A nanobody against a divalent cation transporter

A tryptophan on one of the target's strands marked one end of the site, which ran past a proline and tyrosine in a loop to helices rich in acidic residues. The target was a divalent cation transporter, possibly just one domain of it, and the binder was a nanobody. Every structure and outcome here was computed, and none was checked by experiment.

Target sequence: MPTVYITAPSDVADEIARTLVEERLAACVNRVDCESTYRWDGAIHEDEEEILLAKTTEECYSALVEHVEALHPYDVPCIERFDETGVLDAFAAWREESVEPSDS

Starting nanobody, numbered sequentially rather than by an antibody scheme: QVQLQESGGGLVQAGSSLRLACAATGSGFIIGNMGWYRQAPGKQRGMVAIIKSSGRPFYADSVKGRFTISRDNAKNTVYLQMNSLKPEDTATYYCHALVYKINGSPRSYKFYWGQGTQVTVSS

Backbone model:
């Protein structure tokens, strides 16, 4: 059962999180402030952004990624899948009930 | 600076088609994603369609199969072909562009919006 790790600028993070829940592609999305350090064009850059942790299912995963790609300002966004080794049974059931696959 | 100029809106009957266009003009920038959002009275602005610089399109579920987004990268212009229009499609349609500075980092972007064009679909 996947949790999807996404980093996004704050000005789009709200729209991404809301869209994923409204379209029933994630049961919930946690948002965490973070600072990012990266290299680009020979220099080190530092930016503030958000981590989004989207709680989804195998069936919704591909559609979730497509919606994030559509809304995300980066050509190559940070979208990473974590496969959970264990989930509280009641939470897993709630997640399954909360999502629906959509057309891509 | 970047300017977005929209065209193609209007009043049409249900079942009709319209084609929206939006050209990005100016210098010192690179256009990334382009697209269309819409806002009906009393609702939040929502994504209709977005097209990447690669030409890969994305659509809201409510318009899939009826609307087609395309772009001409040489002219920095995005198009929205809207077929089989319904009264529910009535909204102000806003052109949207993601813009980078030449020689800026990939995180040095800004979103630009057009002023909006009205589309009204009567039954």

At the start, the binder's CDR2 lay against the target helix carrying Glu66, Glu69 and Ala70, and its framework Tyr37 hydrogen-bonded to target Glu15. CDR3 reached from the target's Asp11 and Val12, across Pro73 and Tyr74, to Tyr38 and Trp40. Each trial mutated the best binder so far, the working design.

Trial 1 changed Tyr100 to Leu in CDR3, and according to the prediction the variant bound better than the starting design. The tyrosine had hydrogen-bonded to the backbone of target Pro73, whereas leucine made no lasting contact. That bond was evidently dispensable, though the contacts did not explain the gain. Leu100 was carried forward.

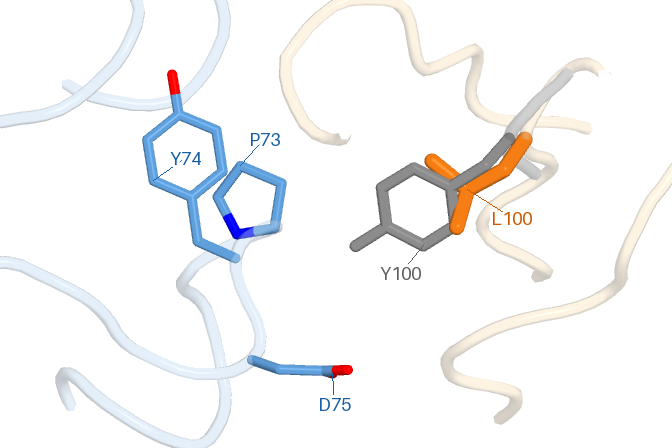
Tyr100 to Leu near target Pro73, Tyr74 and Asp75, with the old side chain in gray, the new in orange and the target's residues in blue. Here and below, any dashes link polar atoms that lie close in one sampled model; some don't hold up in repeat predictions, and the text doesn't count them.

Trial 2 combined Arg56 to Tyr and Phe58 to Asp in CDR2 with Asn103 to His and Tyr109 to Val in CDR3. This was likely a major setback, and no reliable complex emerged. It removed Arg56's salt bridge to target Glu69, put an acid where Phe58 had lain against Glu66 and Glu69, and took away the ring covering Pro9 and Pro73. Asn103 had only grazed target Trp40. No single mutation could be blamed.

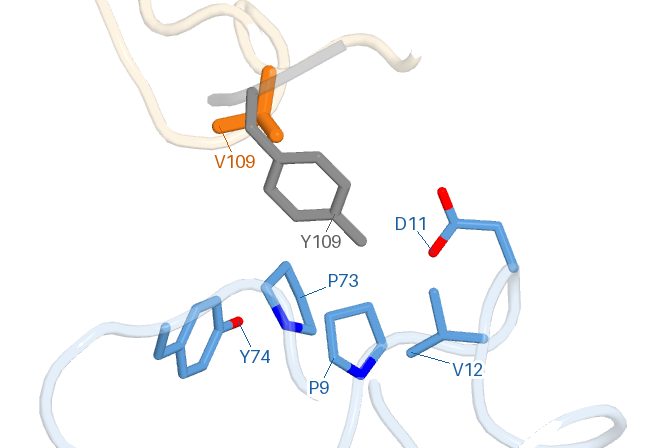
Tyr109 to Val, with the variant laid onto the earlier pose, beside target Pro9, Asp11, Pro73 and Tyr74.

Trial 3 changed Tyr109 to His alone, which made the modelled binding far worse and left the binder's placement uncertain. The tyrosine had rested against target Pro9, Asp11, Pro73 and Tyr74 and hydrogen-bonded to Asp11. Prolines stack well against broad aromatic faces, and histidine's smaller, more polar ring was probably a poor substitute.

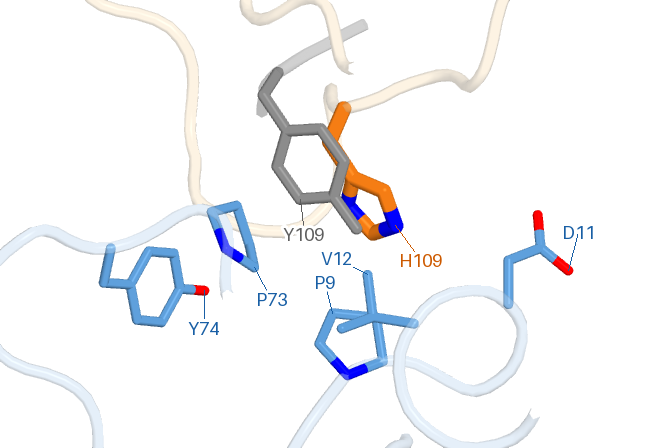
Tyr109 to His among target Pro9, Asp11, Val12, Pro73 and Tyr74.

Trial 4 brought together Ile50 to Thr, Ser105 to Phe, Tyr109 to Leu and Phe111 to Met. The variant was expected to bind far less tightly than the working design, and it could not be placed reliably. Ile50, Ser105 and Phe111 had touched target Ala70, Trp40 and Val12, respectively. Losing the ring at binder position 109 was again a plausible cause, but was not isolated.

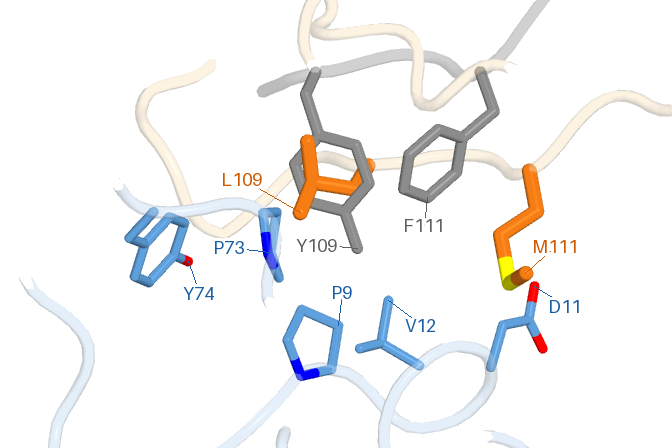
Tyr109 to Leu and Phe111 to Met, with target Pro9, Asp11, Val12 and Pro73.

Trial 5 paired Ser105 to Thr with Phe111 to Ile, and the prediction had this CDR3 variant binding better. Threonine kept serine's contact with target Trp40, reached His45 and hydrogen-bonded to Tyr38, a sensible fit for a hydroxyl and methyl among aromatic rings. Isoleucine only brushed target Asp11 and Val12, and binder Pro106 replaced Arg107 against target Tyr74. The new contacts pointed to threonine, though it was not tested alone. Both mutations were kept.

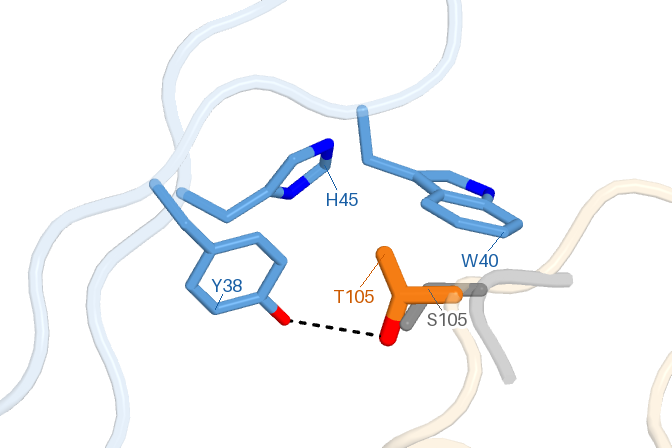
Ser105 to Thr beside target Tyr38, Trp40 and His45.

Trial 6, Tyr109 to Trp with Lys110 to Arg, was likely a wash. Tryptophan still covered target Pro9 and Pro73 but gave up the contacts with Asp11 and Tyr74, while arginine came just within reach of Asp11. Binder Asn33 gained a hydrogen bond to the backbone of target Ala70, and Thr105 traded Trp40 and His45 for a bond to Asp47. A large ring seemed to matter more than tyrosine's hydroxyl. The working design stayed as it was.

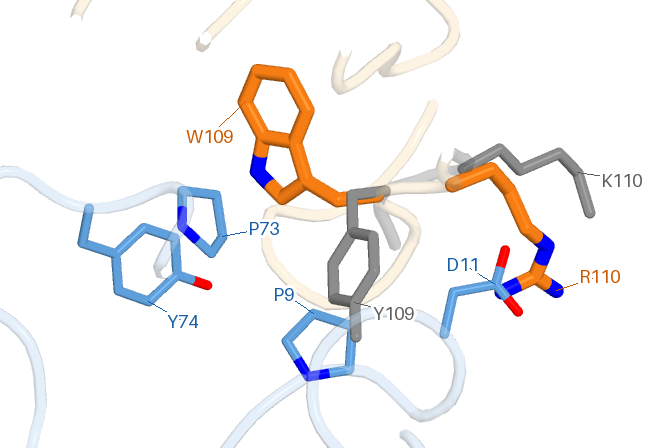
Tyr109 to Trp and Lys110 to Arg, with the old binder laid onto the new pose, near target Pro9, Asp11, Pro73 and Tyr74.

Trial 7 changed Ile111 to Glu, which made the computed binding much worse, with no dependable pose. Isoleucine had barely reached target Asp11 and Val12, so little packing was at stake. In this background, a carboxylate beside Asp11 may have brought repulsion with nothing to offset it.

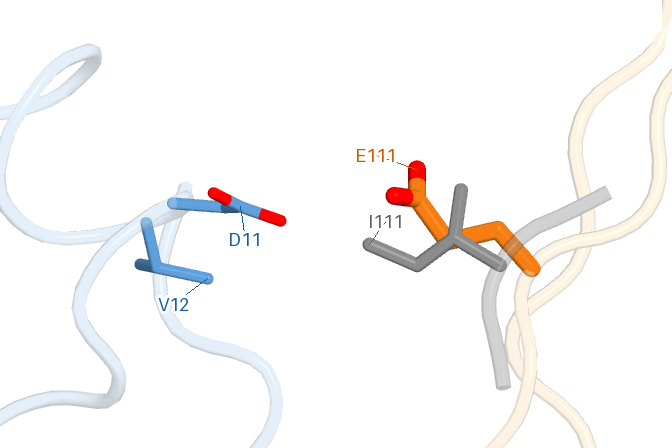
Ile111 to Glu next to target Asp11 and Val12.

Trial 8 combined Lys52 to Asn, Arg56 to Asn, Phe58 to Leu and Arg107 to Met. Predicted binding was far weaker, and the complex was uncertain. Lys52 had hydrogen-bonded to the backbone of target Glu69, Ala70 and His72, Arg56 had paired with Glu69, Phe58 had covered the same helix, and Arg107 had lain against Pro9 and Asp47. Stripping so much positive charge from a binder facing an acidic surface was probably costly.

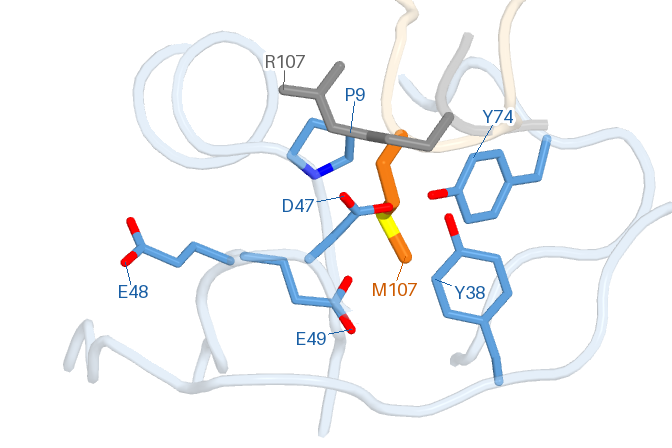
Arg107 to Met, with target Pro9, Tyr38, Asp47, Glu49 and Tyr74.

Trial 9 made Ile50 to Thr by itself in CDR2, and according to the prediction the variant bound worse. Isoleucine had lightly touched target Ala70 and Leu71, and threonine instead hydrogen-bonded to the Ala70 backbone. In this setting the bond may not have repaid the cost of taking a hydroxyl out of water.

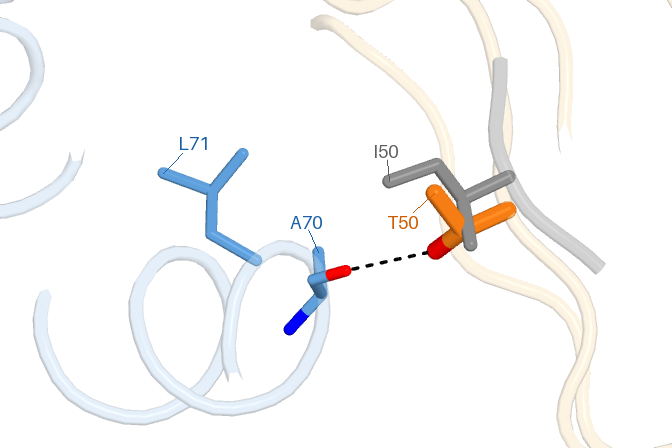
Ile50 to Thr beside target Ala70 and Leu71.

Trial 10, Arg56 to Tyr alone, was likely a large step backward. The salt bridge to target Glu69 disappeared and tyrosine found no stable partner, although binder Ile50 settled closer to Ala70. A long, flexible cation apparently suited this acidic helix much better than a neutral ring.

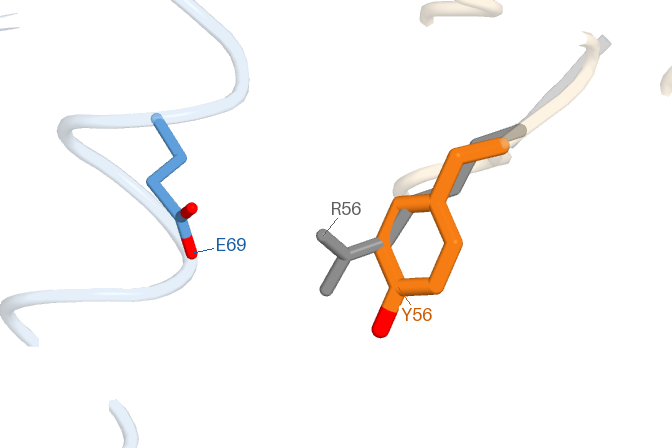
Arg56 to Tyr near target Glu69.

Trial 11 introduced Asn33 to Phe, Ile50 to Val, Ser53 to Lys and Gly104 to Ala, which together made the modelled binding far worse and left no convincing complex. Asn33 in CDR1 and Ser53 in CDR2 had skimmed the target loop around Asp75, Ile50 had grazed Ala70, and the Gly104 backbone had hydrogen-bonded to Trp40. Added bulk may have crowded the loop, or losing glycine may have strained CDR3.

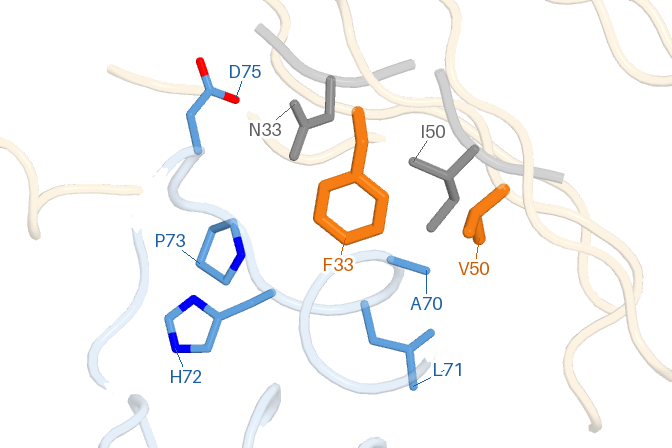
Asn33 to Phe and Ile50 to Val, with target Ala70, Leu71, His72, Pro73 and Asp75.

Trial 12 combined Lys52 to Glu, Phe58 to Leu, Pro106 to Phe and Ile111 to Tyr. The variant was expected to bind much less tightly, and its position was unresolved. Lysine's ammonium group suited the backbone carbonyls at the end of the target helix, which glutamate would tend to repel. Phe58's fit against that helix and Pro106's against Trp40 and Tyr74 were also disturbed, so the cause remained open.

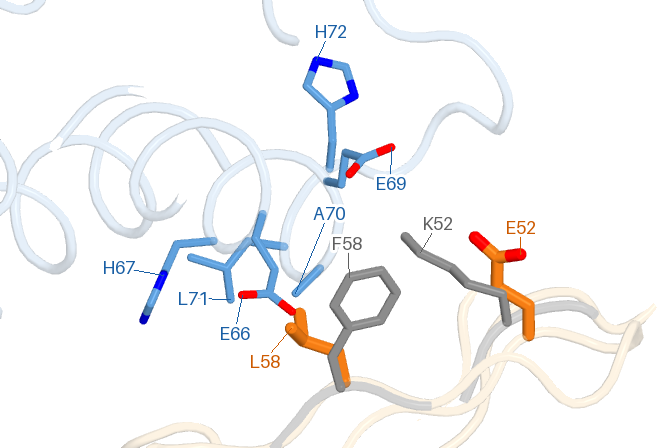
Lys52 to Glu and Phe58 to Leu, with the variant laid onto the earlier pose, beside target Glu66, Glu69, Ala70 and His72.

Trial 13 combined Ile50 to Thr, Ser53 to Pro, Tyr109 to Trp and Ile111 to Glu, and the prediction had it binding better than the working design. Thr50 nestled against target Ala70, Pro53 made no steady contact, and Trp109 covered Pro9, Pro73 and Tyr74. Glu111 hydrogen-bonded through its backbone to target Asp11, despite the nearby negative charges of Asp11, Asp14 and Glu15. Binder Asn33 gained bonds to the backbone of target Ala70 and Leu71, while Arg56 lost its salt bridge. Since Thr50 and Glu111 had each hurt alone, the gain probably depended on context, and the untested contribution of Pro53 could not be separated. All four were carried forward.

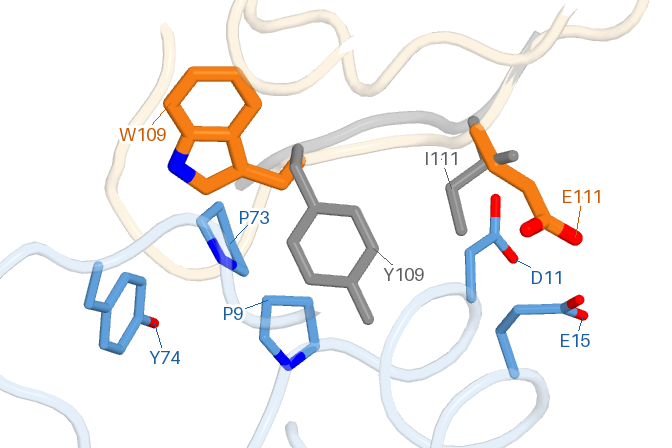
Tyr109 to Trp and Ile111 to Glu, with the old binder laid onto the new pose, near target Pro9, Asp11, Glu15, Pro73 and Tyr74.

Trial 14, Arg56 to Tyr with Arg107 to Phe, was likely a severe setback and gave no trustworthy pose. Arg107 had formed a salt bridge with target Glu49, hydrogen-bonded to Ser36 and Tyr74, and lain along Tyr38 and Asp47. Phenylalanine could supply none of the polar interactions. Arg56 had no steady contact at this point, but its mutation had hurt alone before, so either change could have contributed.

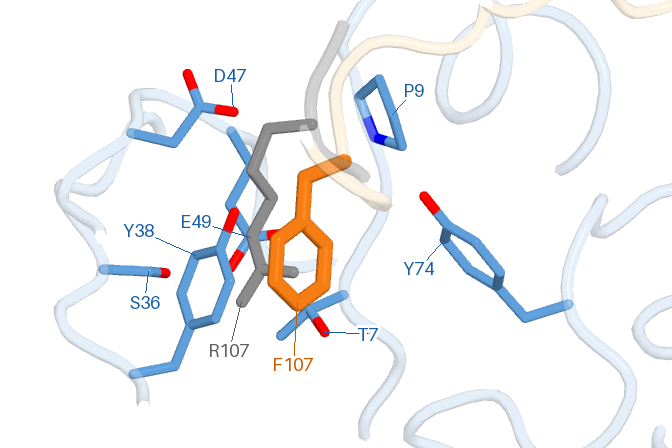
Arg107 to Phe among target Ser36, Tyr38, Asp47, Glu49 and Tyr74.

Trial 15 changed Pro106 to Arg, which made the computed binding far worse. Proline had sat among target Tyr38, Trp40 and Tyr74, with a backbone hydrogen bond to Tyr74, and arginine held none of these contacts. The binder shifted, restoring Arg56's salt bridge but losing the bonds from Asn33 to the target backbone and from Tyr37 to Glu15. The aromatic cluster seemed to prefer a compact, rigid ring.

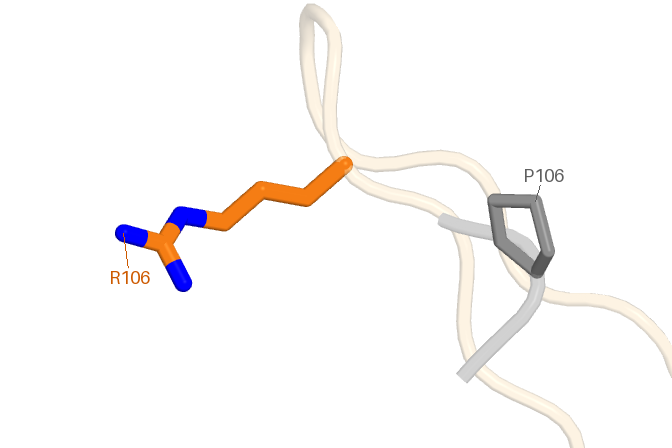
Pro106 to Arg, with the old binder laid onto the new pose and no target residue close enough to draw.

Trial 16 changed Lys110 to Asn in CDR3. The variant was predicted to bind far less tightly and had no well-defined placement. Lysine had only grazed target Asp11, so the contacts did not explain so large a loss. Its charge, which arginine had preserved in trial 6, may have helped offset the acids around binder Glu111.

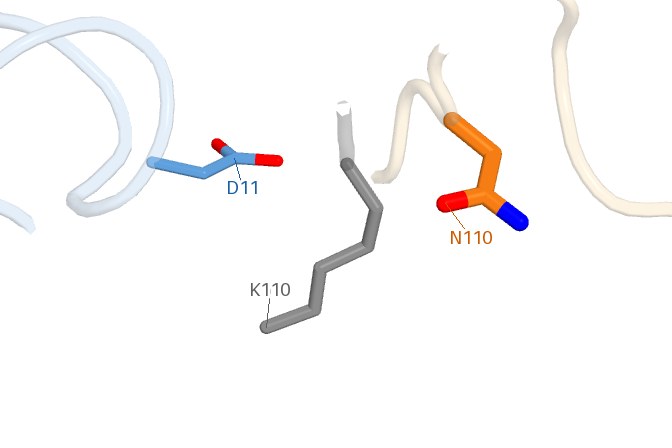
Lys110 to Asn near target Asp11.

Trial 17 combined Thr105 to Ser, Trp109 to Tyr, Lys110 to Ser and Glu111 to Asp. According to the prediction it bound far worse, again without a reliable complex. The mutations disturbed Thr105's contacts with target Tyr38, His45 and Asp47, Trp109's cover of the prolines, and Glu111's fit against Asp11. Ser105 and Tyr109 had served in earlier designs, so suspicion fell more on losing Lys110 or shortening Glu111.

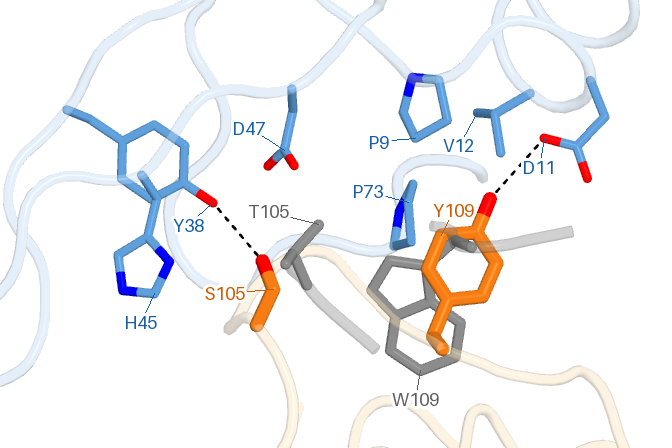
Trp109 to Tyr and Thr105 to Ser, with target Pro9, Tyr38, His45, Asp47 and Pro73.

Trial 18, Pro106 to Ala, was likely a substantial setback. Alanine kept none of proline's contacts with target Tyr38, Trp40 and Tyr74, and binder Tyr37 let go of target Glu15, although Arg56 regained Glu69. With small and large replacements both faring badly, proline's ring and its restraint on the loop were probably what counted.

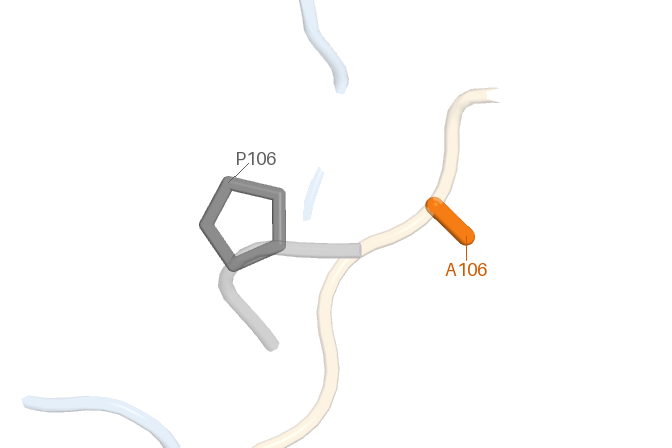
Pro106 to Ala, with the old binder laid onto the new pose and no target residue near enough to show.

Trial 19 changed Leu100 to Lys, which made the modelled binding better. Neither side chain held a steady target contact. Nearby, binder Thr105 settled against target Asp47, Pro106 against His45 and Arg107 against Tyr74, while the hydrogen bonds from Thr105 to Tyr38 and from Pro106 to Tyr74 were lost. The effect was presumably indirect, through loop shape or added positive charge near an acidic target. Lys100 was kept.

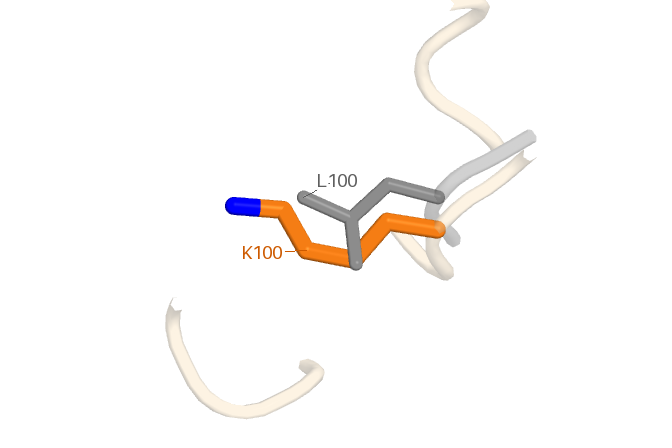
Leu100 to Lys, with no target residue close enough to be drawn.

That variant was the best overall, with a confidently modelled interface and far better predicted binding than the start. It differed from the start by Ile50 to Thr, Ser53 to Pro, Tyr100 to Lys, Ser105 to Thr, Tyr109 to Trp and Phe111 to Glu.

Final sequence: QVQLQESGGGLVQAGSSLRLACAATGSGFIIGNMGWYRQAPGKQRGMVATIKPSGRPFYADSVKGRFTISRDNAKNTVYLQMNSLKPEDTATYYCHALVKKINGTPRSWKEYWGQGTQVTVSS

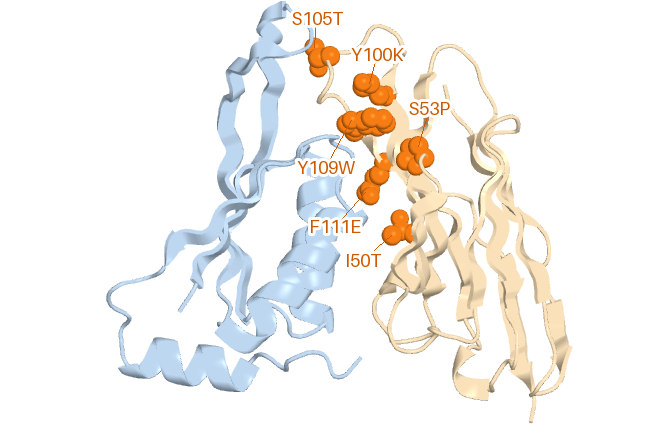
The whole final complex, with the target in pale blue, the binder in pale orange and the side chains that differ from the start as orange spheres.

The predictions favored a CDR3 with a large aromatic, Trp or Tyr, at position 109 over target Pro9 and Pro73, and Pro106 tucked against Tyr38 and Trp40. Beside these, the best design had the small polar Thr105 at target Asp47 and Arg107 paired with Glu49. Positive charge was favored at binder positions 100 and 110, despite little direct contact. At the target helix around Glu69 and Ala70, the preferred arrangement had Arg56 for the salt bridge, Lys52 and Asn33 as donors to backbone carbonyls, and Phe58 as a flat cover, though only Arg56 was tested alone. Framework Tyr37 and Arg45 engaged target Glu15.

The changes to avoid, by these predictions, were shrinking the ring at binder position 109, replacing Pro106, and removing positive charges that faced this acidic surface. Thr50 and Glu111 were favored only in combination with other mutations, and each was predicted to weaken binding when introduced alone.